User: The target is Holo, a protein from Actinomycetes, or possibly one domain of it. The binder is an antibody Fv.
Target: MTQQTTAPIDVIKEWILGKHEDRTDVAADEDLIENRLVDSLSFVEFVFLIEETAGVEIDLDNLDINDVRTLDAIEKRFLAG
Starting design: VH: QVQLQESGPGLVKPSETLSLTCTVSGFSDGIFSSNWVRQAPGKGLEWLGVILERRYTNYNTPFTSRLTISVDTSKNQFSLKLSSVTAADTAVYYCARRAVGEDEHWGQGTLVTVSS VL: EIVLTQSPDFQSVTPKEKVTITCRASQSVGRSLHWYQQKPDQSPKLLIKHVSTLESGIPSRFSGSGSGTDFTLTINSLEAEDAATYYCQQRYDFRVTFGQGTKLEIK

The predicted pose of the binder on its target:
């Protein structure tokens, strides 16, 4: 019996929470960049996580940062399909 | 420094389940994905699927009904189960790891033959 | 499914020659095109990622070029150790696919 335990967006949310011991949750519309939940040091891992979760490669030269700014945006742009 | 090694039975009967384990040694800092790829004798490479962060899986479309990839973090292992095998599933099976800032690491491969 | 078609399927080559292998995608894959080398009885090894970036430890005689649908792997001044099968790979969409392979043998 295969147990389905994790929505794709929750992989990303759990990674964020794992890097921020002071947080117990991240709202779906919360700005990840402005609130420094993802910063320049973690951005490459963040993109890798989105890519592997969505099964695509992201062209950083053409990435609209607003597509990765919130959990809602990520899910809508990369995981709805 | 990261090393991967596949293990499991080399012979599986038709209609049974092929089961393989990849044992990972060495330290990796950060996130990584754990992949299975196979290669039928004399043929090219075929990606089977990935497991990310111990639980999220994404499977190649022809395998979605037959393939399960899982992780045992206590043993530093991840596994493949492919159900209802036929002779077409005879192949060398490779495990592979992708991570940011590190080279890709592949196991040496293990031949699995599906035969009566 | 994105199909990658390599050319040629097979080539017999002499050391020191320049070798060119092509990969054509059935639709644009942007720069999400990678090259692997597989020597007999060995696992594949990533050579070049994102069209043209050499993986760590790969000799500079290997280079890659192209964009969109048409890509090229070049081996400048072939060495005997380069006898192998070469595969292109795309990861543009969730269904990762490989080309059918190009086998290089030494004369």
């Amino acid at each position: 019996m295969t147990q389905q335990t994790t929505a794709p967006i929750d992989v990303i949310k759990e990674w964020i929470l794992g890097k921020h011991e002071d947080r117990t949750d991240v709202a779906a519309d919360e700005d990840l960049i402005e609130n420094r939940l993802v910063d320049s040091l973690s951005f490459v891992e963040f993109v890798f996580l989105i890519e592997e979760t969505a099964g695509v490669e992201i062209d950083l030269d053409n990435l609209d940062i607003n597509d990765v700014r919130t959990l809602d945006a990520i899910e809508k742009r990369f995981l709805a399909g | 420094q990261v090393q991967l090694q596949e293990s499991g039975p080399g012979l599986v009967k038709p209609s049974e389940t092929l089961s393989l384990t990849c044992t990972v040694s060495g330290f990796s800092d950060g996130i990584f994905s754990s992949n299975w790829v196979r290669q039928a004798p004399g043929k090219g490479l075929e990606w089977l699927g990935v497991i990310l962060e111990r639980r999220y899986t994404n499977y190649n479309t022809p395998f979605t009904s037959r393939l399960t990839i899982s992780v045992d973090t206590s043993k530093n292992q991840f596994s493949l189960k492919l159900s209802s095998v036929t002779a077409a599933d005879t192949a060398v099976y490779y495990c592979a790891r992708r991570a940011v800032g590190e080279d890709e690491h592949w196991g040496q491969g293990t031949l699995v033959t599906v035969s009566s | 499914e994105i199909v990658l078609t390599q050319s040629p399927d097979f080539q017999s080559v002499t050391p020191k020659e320049k070798v060119t292998i092509t990969c054509r995608a059935s639709q644009s894959v942007g720069r999400s095109l990678h090259w692997y080398q597989q020597k007999p009885d060995q696992s594949p090894k990533l050579l070049i990622k994102h069209v043209s970036t050499l993986e760590s430890g790969i000799p500079s005689r290997f280079s890659g070029s192209g964009s969109g649908t048409d890509f090229t792997l070049t081996i400048n001044s072939l060495e005997a150790e380069d006898a192998a099968t070469y595969y292109c790979q795309q990861r543009y969409d969730f269904r990762v696919t490989f080309g059918q392979g190009t086998k290089l043998e030494i004369k």
What is the site like?

Advisor: A helical surface offers hydrophobic Val44, Phe48 and Leu49 among acidic Glu45 and Glu52, with Val11, Glu14 and a loop from Gly55 to Glu57 nearby. All structures and outcomes here are computed, not measured. Binder residues are marked heavy or light, the rest are the target's, and numbering is sequential along each chain.

User: For round one, say whether heavy tyrosine 56 to proline with light tyrosine 92 to phenylalanine raises binding.

Advisor: It doesn't; it lowers predicted binding, so the start remains the reference, our best design so far. Heavy Tyr56 rests against Pro8, Val11 and Thr53 and hydrogen-bonds to the Thr53 backbone, while light Tyr92 only grazes the target. Proline is the likelier culprit, though the variant cannot be placed reliably.

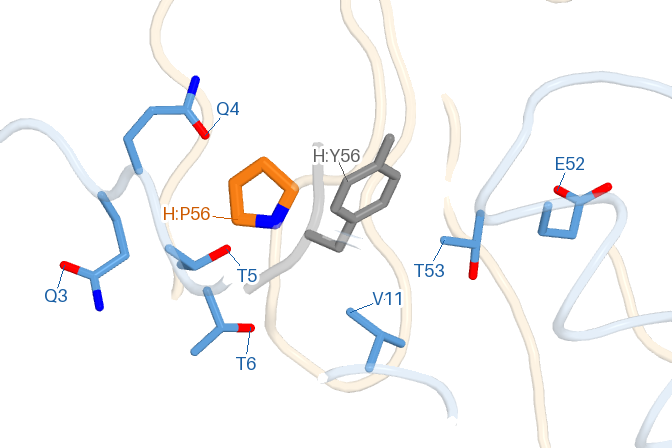
Heavy tyrosine 56 to proline near Val11 and Thr53, with the old side chain gray, the new orange and target residues blue. Each close-up shows one of several predicted models, with close polar atoms joined by dashes; the text goes by what most predictions agree on, which may be fewer bonds.

User: Might heavy arginine 98 to lysine bind more poorly?

Advisor: No; predicted binding is similar, and the reference stays. Lysine keeps the salt bridge to Glu52 but loses Glu57 and Phe48, suggesting those contacts are dispensable here.

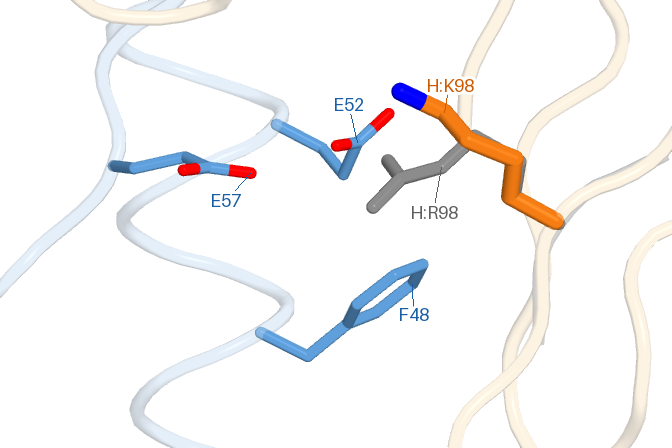
Heavy arginine 98 to lysine beside Phe48, Glu52 and Glu57.

User: Compare heavy leucine 52 to tyrosine with the reference: which binds more tightly?

Advisor: The reference, by a wide predicted margin. Heavy Leu52 nestles among Val11, Leu49, Glu52 and Thr53. Tyrosine yields no dependable pose, perhaps because its ring cannot fit.

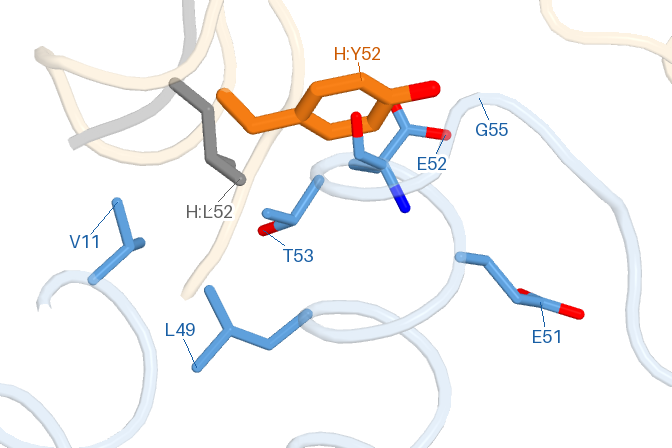
Heavy leucine 52 to tyrosine, overlaid on the earlier pose near Leu49 and Glu52.

User: Does heavy phenylalanine 32 to leucine with heavy serine 33 to tryptophan raise binding?

Advisor: No; predicted binding falls sharply. Heavy Phe32 only brushes Phe48, whereas heavy Ser33 hydrogen-bonds to Glu52. Tryptophan may crowd that spot, but the variant's placement is uncertain.

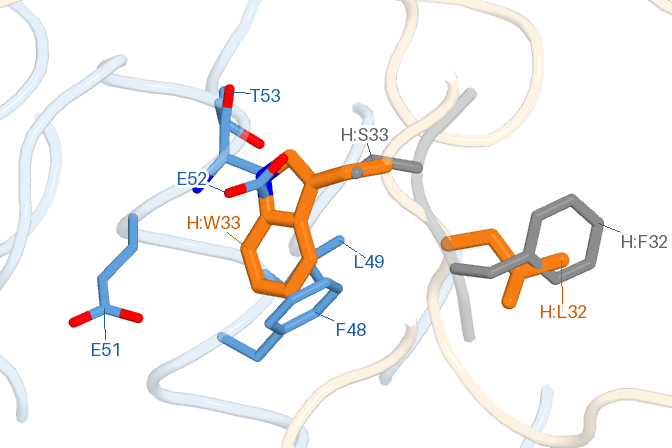
Heavy phenylalanine 32 to leucine and serine 33 to tryptophan, overlaid on the earlier pose near Phe48 and Glu52.

User: Might heavy valine 100 to proline weaken binding?

Advisor: No; it is expected to bind better and becomes the reference. In CDR-H3, proline keeps valine's contacts with Val44 and Phe48 and adds Glu45, although light Arg91 loses its backbone bond to Glu57. The ring may steady the loop.

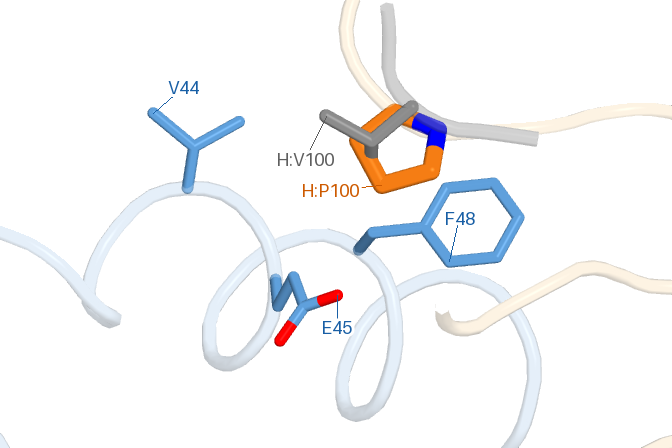
Heavy valine 100 to proline against Val44, Glu45 and Phe48.

User: Which binds more tightly, the reference or light tyrosine 92 to serine with light phenylalanine 94 to tryptophan?

Advisor: The variant, by prediction, so both edits carry forward. In CDR-L3, light Ser92 stays marginal, and light Trp94 keeps phenylalanine's backbone hydrogen bond to Gly55. These contacts don't explain the gain.

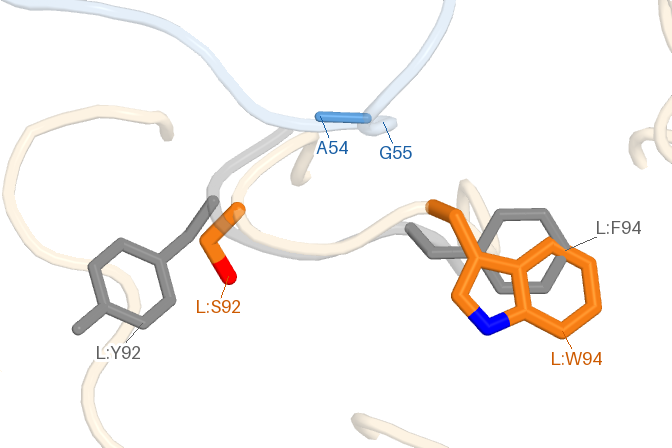
Light tyrosine 92 to serine and phenylalanine 94 to tryptophan near Ala54 and Gly55.

User: Say whether heavy arginine 55 to serine with light histidine 34 to asparagine raises binding.

Advisor: It doesn't; modelled binding drops steeply. Serine gives up arginine's salt bridge to Glu14 and most contact with Thr6. Light Asn34 still hydrogen-bonds to Glu57, but light Ser32 stops doing so. The lost charge may matter, though neither edit is isolated.

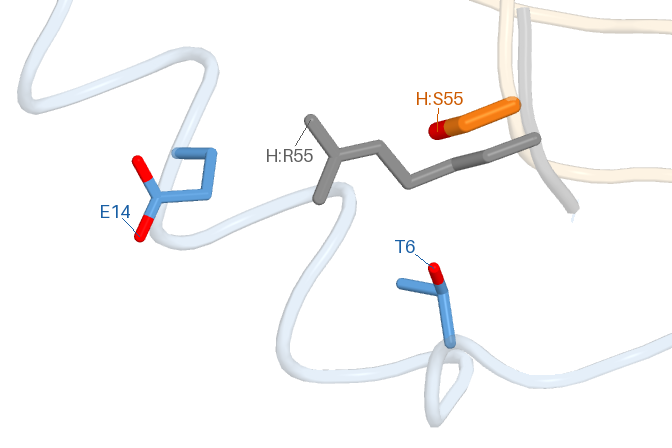
Heavy arginine 55 to serine near Thr6 and Glu14.

User: Might light arginine 91 to serine with light tryptophan 94 to glycine bind more poorly?

Advisor: Yes, poorer binding is expected. Light Ser91 trades salt bridges with Glu52 and Glu57 for a hydrogen bond to the Gly55 backbone, while light Gly94 loses its own bond there. The pose shifts, drawing heavy Tyr56 off Pro8 and Thr53.

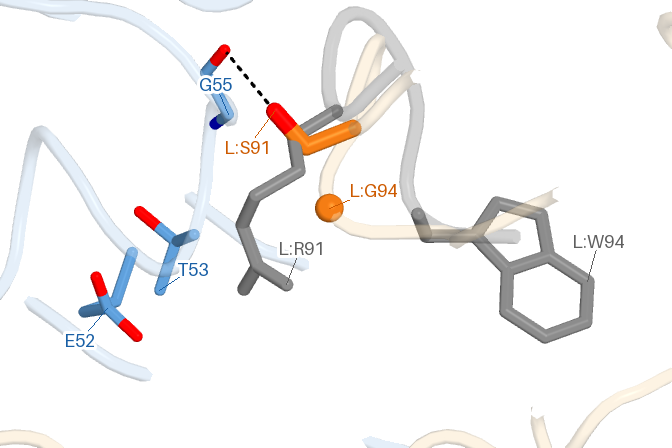
Light arginine 91 to serine and tryptophan 94 to glycine near Glu52 and Gly55, with the old binder overlaid on the new pose.

User: Compare light serine 92 to threonine plus light aspartate 93 to leucine with the reference.

Advisor: The variant is predicted to bind more tightly and becomes the reference. Light Thr92 remains peripheral. Where aspartate skimmed Gly55, light Leu93 meets Leu79 and bonds backbone to backbone with Ala54, plausibly suiting a hydrophobic patch. The pose shifts: heavy Ser33 and Leu52 gain Phe48, heavy Tyr56 moves from Pro8 to Glu14, and heavy Arg55 loses its salt bridge.

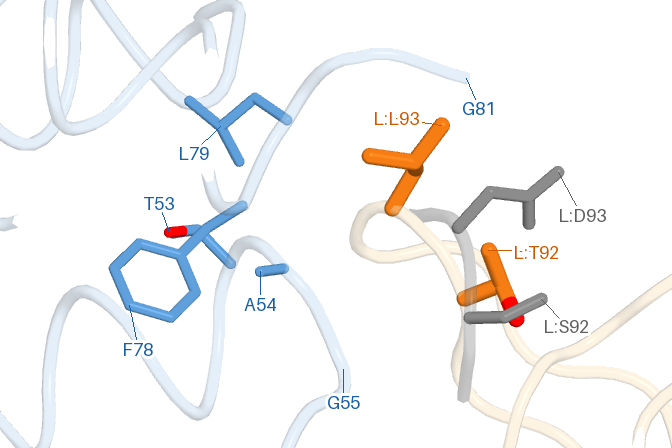
Light serine 92 to threonine and aspartate 93 to leucine near Ala54 and Leu79, with the old binder overlaid on the new pose.

User: Does light leucine 93 to aspartate with light tryptophan 94 to glycine raise binding?

Advisor: No; it lowers predicted binding. Their backbone bonds to Ala54 and Thr53 survive, but leucine's contact with Leu79 and tryptophan's with Val11 and Thr53 vanish. Side-chain packing seems to matter beyond backbone pairing.

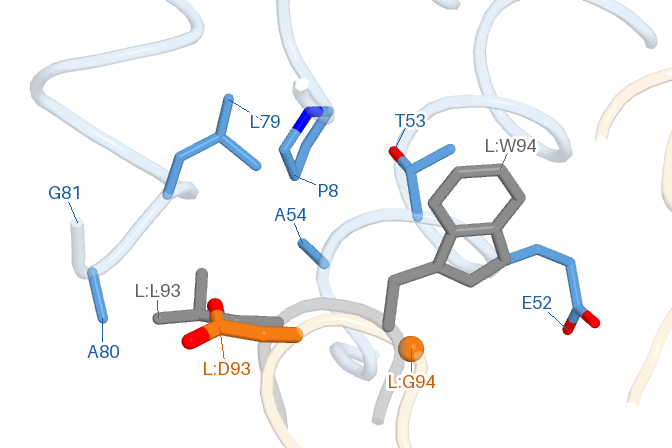
Light leucine 93 to aspartate and tryptophan 94 to glycine near Thr53, Ala54 and Leu79.

User: Might heavy asparagine 58 to histidine with light arginine 91 to tyrosine bind more poorly?

Advisor: Yes, much poorer binding is expected. Both original residues make only glancing contact in the reference. Heavy His58 finds no stable partner, while light Tyr91 presses against Gly55. The pose shifts, breaking hydrogen bonds from heavy Tyr56 to Trp15 and light Trp94 to Thr53, so the harm may be indirect.

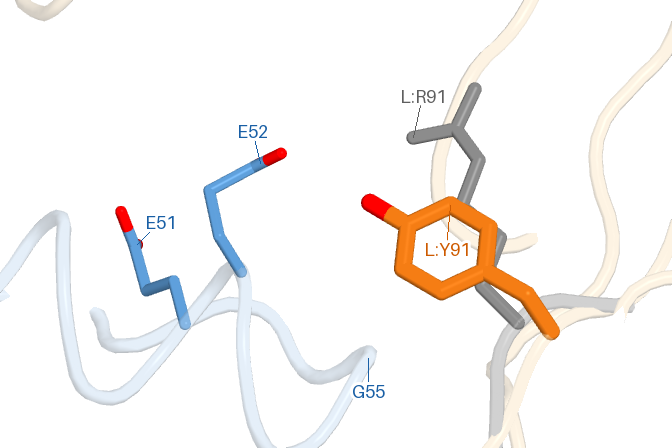
Light arginine 91 to tyrosine near Glu52 and Gly55.

User: Which binds more tightly, the reference or heavy serine 33 to leucine with light histidine 50 to asparagine?

Advisor: The reference, by a large computed margin. Heavy Leu33 still touches Phe48 and Glu52 but cannot supply serine's hydrogen bond. Light Asn50 keeps Glu57 and loses Val56, and the pose shifts. As in round four, a small hydroxyl seems preferable at heavy 33, though both rounds involve another edit.

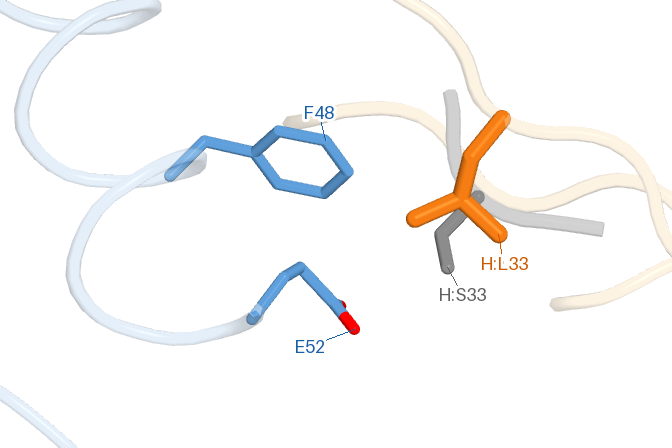
Heavy serine 33 to leucine beside Phe48 and Glu52.

User: Say whether heavy leucine 52 to proline raises binding.

Advisor: It doesn't; predicted binding is far weaker. Heavy Leu52 now lies against Phe48, Leu49 and Glu52. Proline gives no trustworthy pose, and may leave a gap or distort CDR-H2.

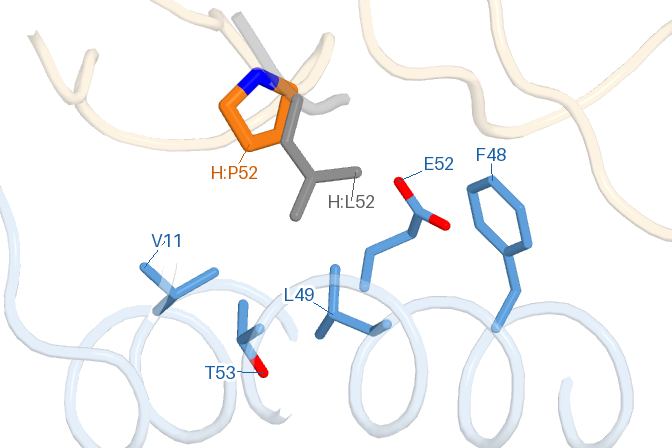
Heavy leucine 52 to proline, overlaid on the earlier pose near Phe48, Leu49 and Glu52.

User: Might light leucine 93 to glycine with light tryptophan 94 to phenylalanine weaken binding?

Advisor: Yes, weaker binding is expected. Glycine loses Leu79 and the Ala54 backbone bond. Phenylalanine holds Thr53 but no longer reaches Val11, again suggesting that this loop benefits from substantial side chains.

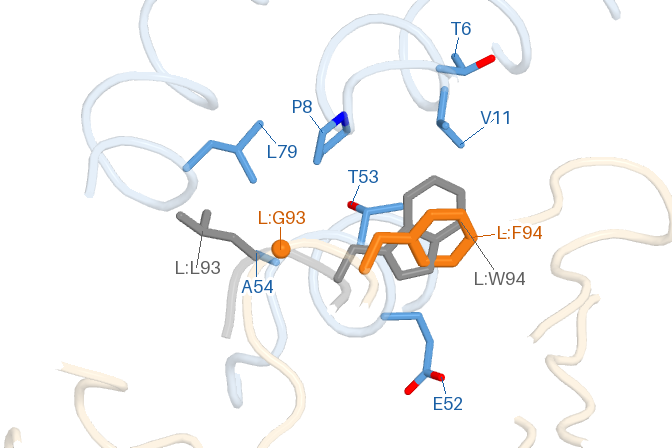
Light leucine 93 to glycine and tryptophan 94 to phenylalanine near Val11, Thr53 and Leu79.

User: Compare heavy isoleucine 31 to leucine plus light leucine 93 to asparagine with the reference.

Advisor: The reference is predicted to bind more tightly. Heavy Leu31 keeps Glu45, Phe48 and Leu49, adding a backbone hydrogen bond to Glu45. Polar light Asn93 retains the Ala54 bond but loses Leu79, a plausible cause, although heavy Leu52 and Pro100 also lose some packing.

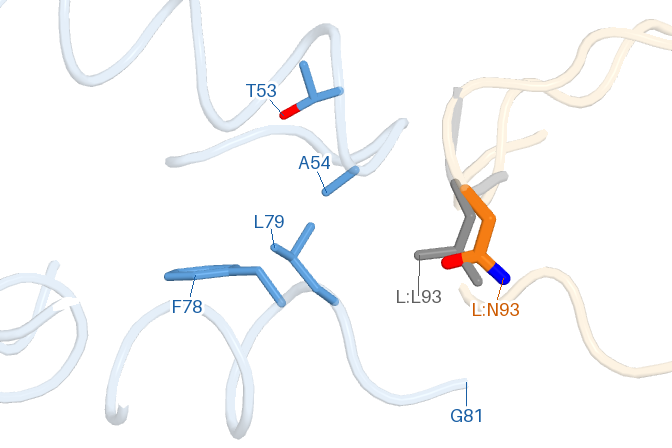
Light leucine 93 to asparagine near Ala54 and Leu79.

User: Does heavy isoleucine 31 to valine with heavy tyrosine 56 to isoleucine raise binding?

Advisor: No; modelled binding falls. Heavy Val31 keeps the same partners. Heavy Ile56 retains Val11 and Glu14 and adds Thr6, but loses tyrosine's contact with Trp15 and the hydrogen bond to its backbone. That loss may contribute, alongside reduced packing by heavy Leu52 and Pro100.

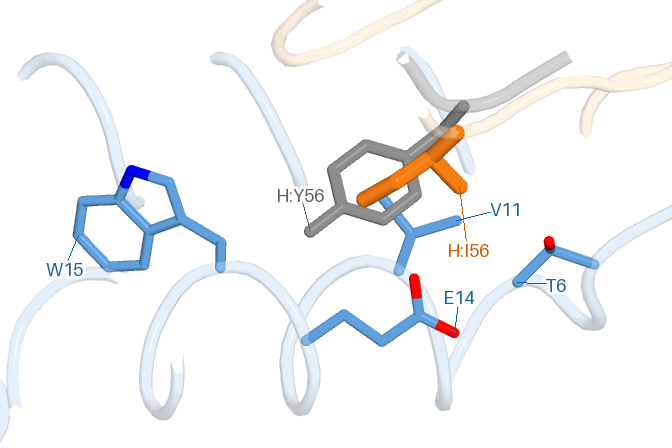
Heavy tyrosine 56 to isoleucine near Val11, Glu14 and Trp15.

User: Which design ranks best overall?

Advisor: The round nine design, predicted to bind far better than the start. It carries heavy Pro100 and light Thr92, Leu93 and Trp94.
Final design: VH: QVQLQESGPGLVKPSETLSLTCTVSGFSDGIFSSNWVRQAPGKGLEWLGVILERRYTNYNTPFTSRLTISVDTSKNQFSLKLSSVTAADTAVYYCARRAPGEDEHWGQGTLVTVSS VL: EIVLTQSPDFQSVTPKEKVTITCRASQSVGRSLHWYQQKPDQSPKLLIKHVSTLESGIPSRFSGSGSGTDFTLTINSLEAEDAATYYCQQRTLWRVTFGQGTKLEIK

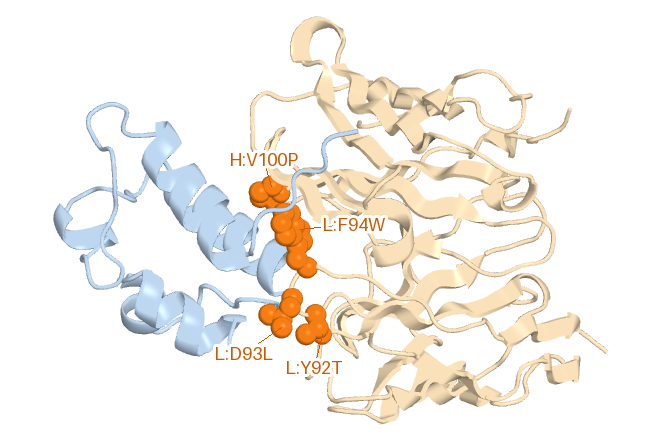
The final complex, with the target pale blue, the binder pale orange and side chains differing from the start as orange spheres.

User: What does this target want from a binder?

Advisor: The predictions favor hydrophobic heavy Ile31, Leu52 and Pro100 around Phe48, with Glu52 met by a small hydroxyl at heavy 33 and either arginine or lysine at heavy 98. They also favor heavy Tyr56 reaching Trp15, and light Leu93 and Trp94 pairing with the target backbone while covering Leu79 and Val11.

The clearest things to avoid are tyrosine and proline at heavy 52. Paired edits argue, less directly, against bulk at heavy 33, small or polar residues at light 93, smaller residues at light 94, and replacing heavy Arg55, heavy Tyr56 or light Arg91.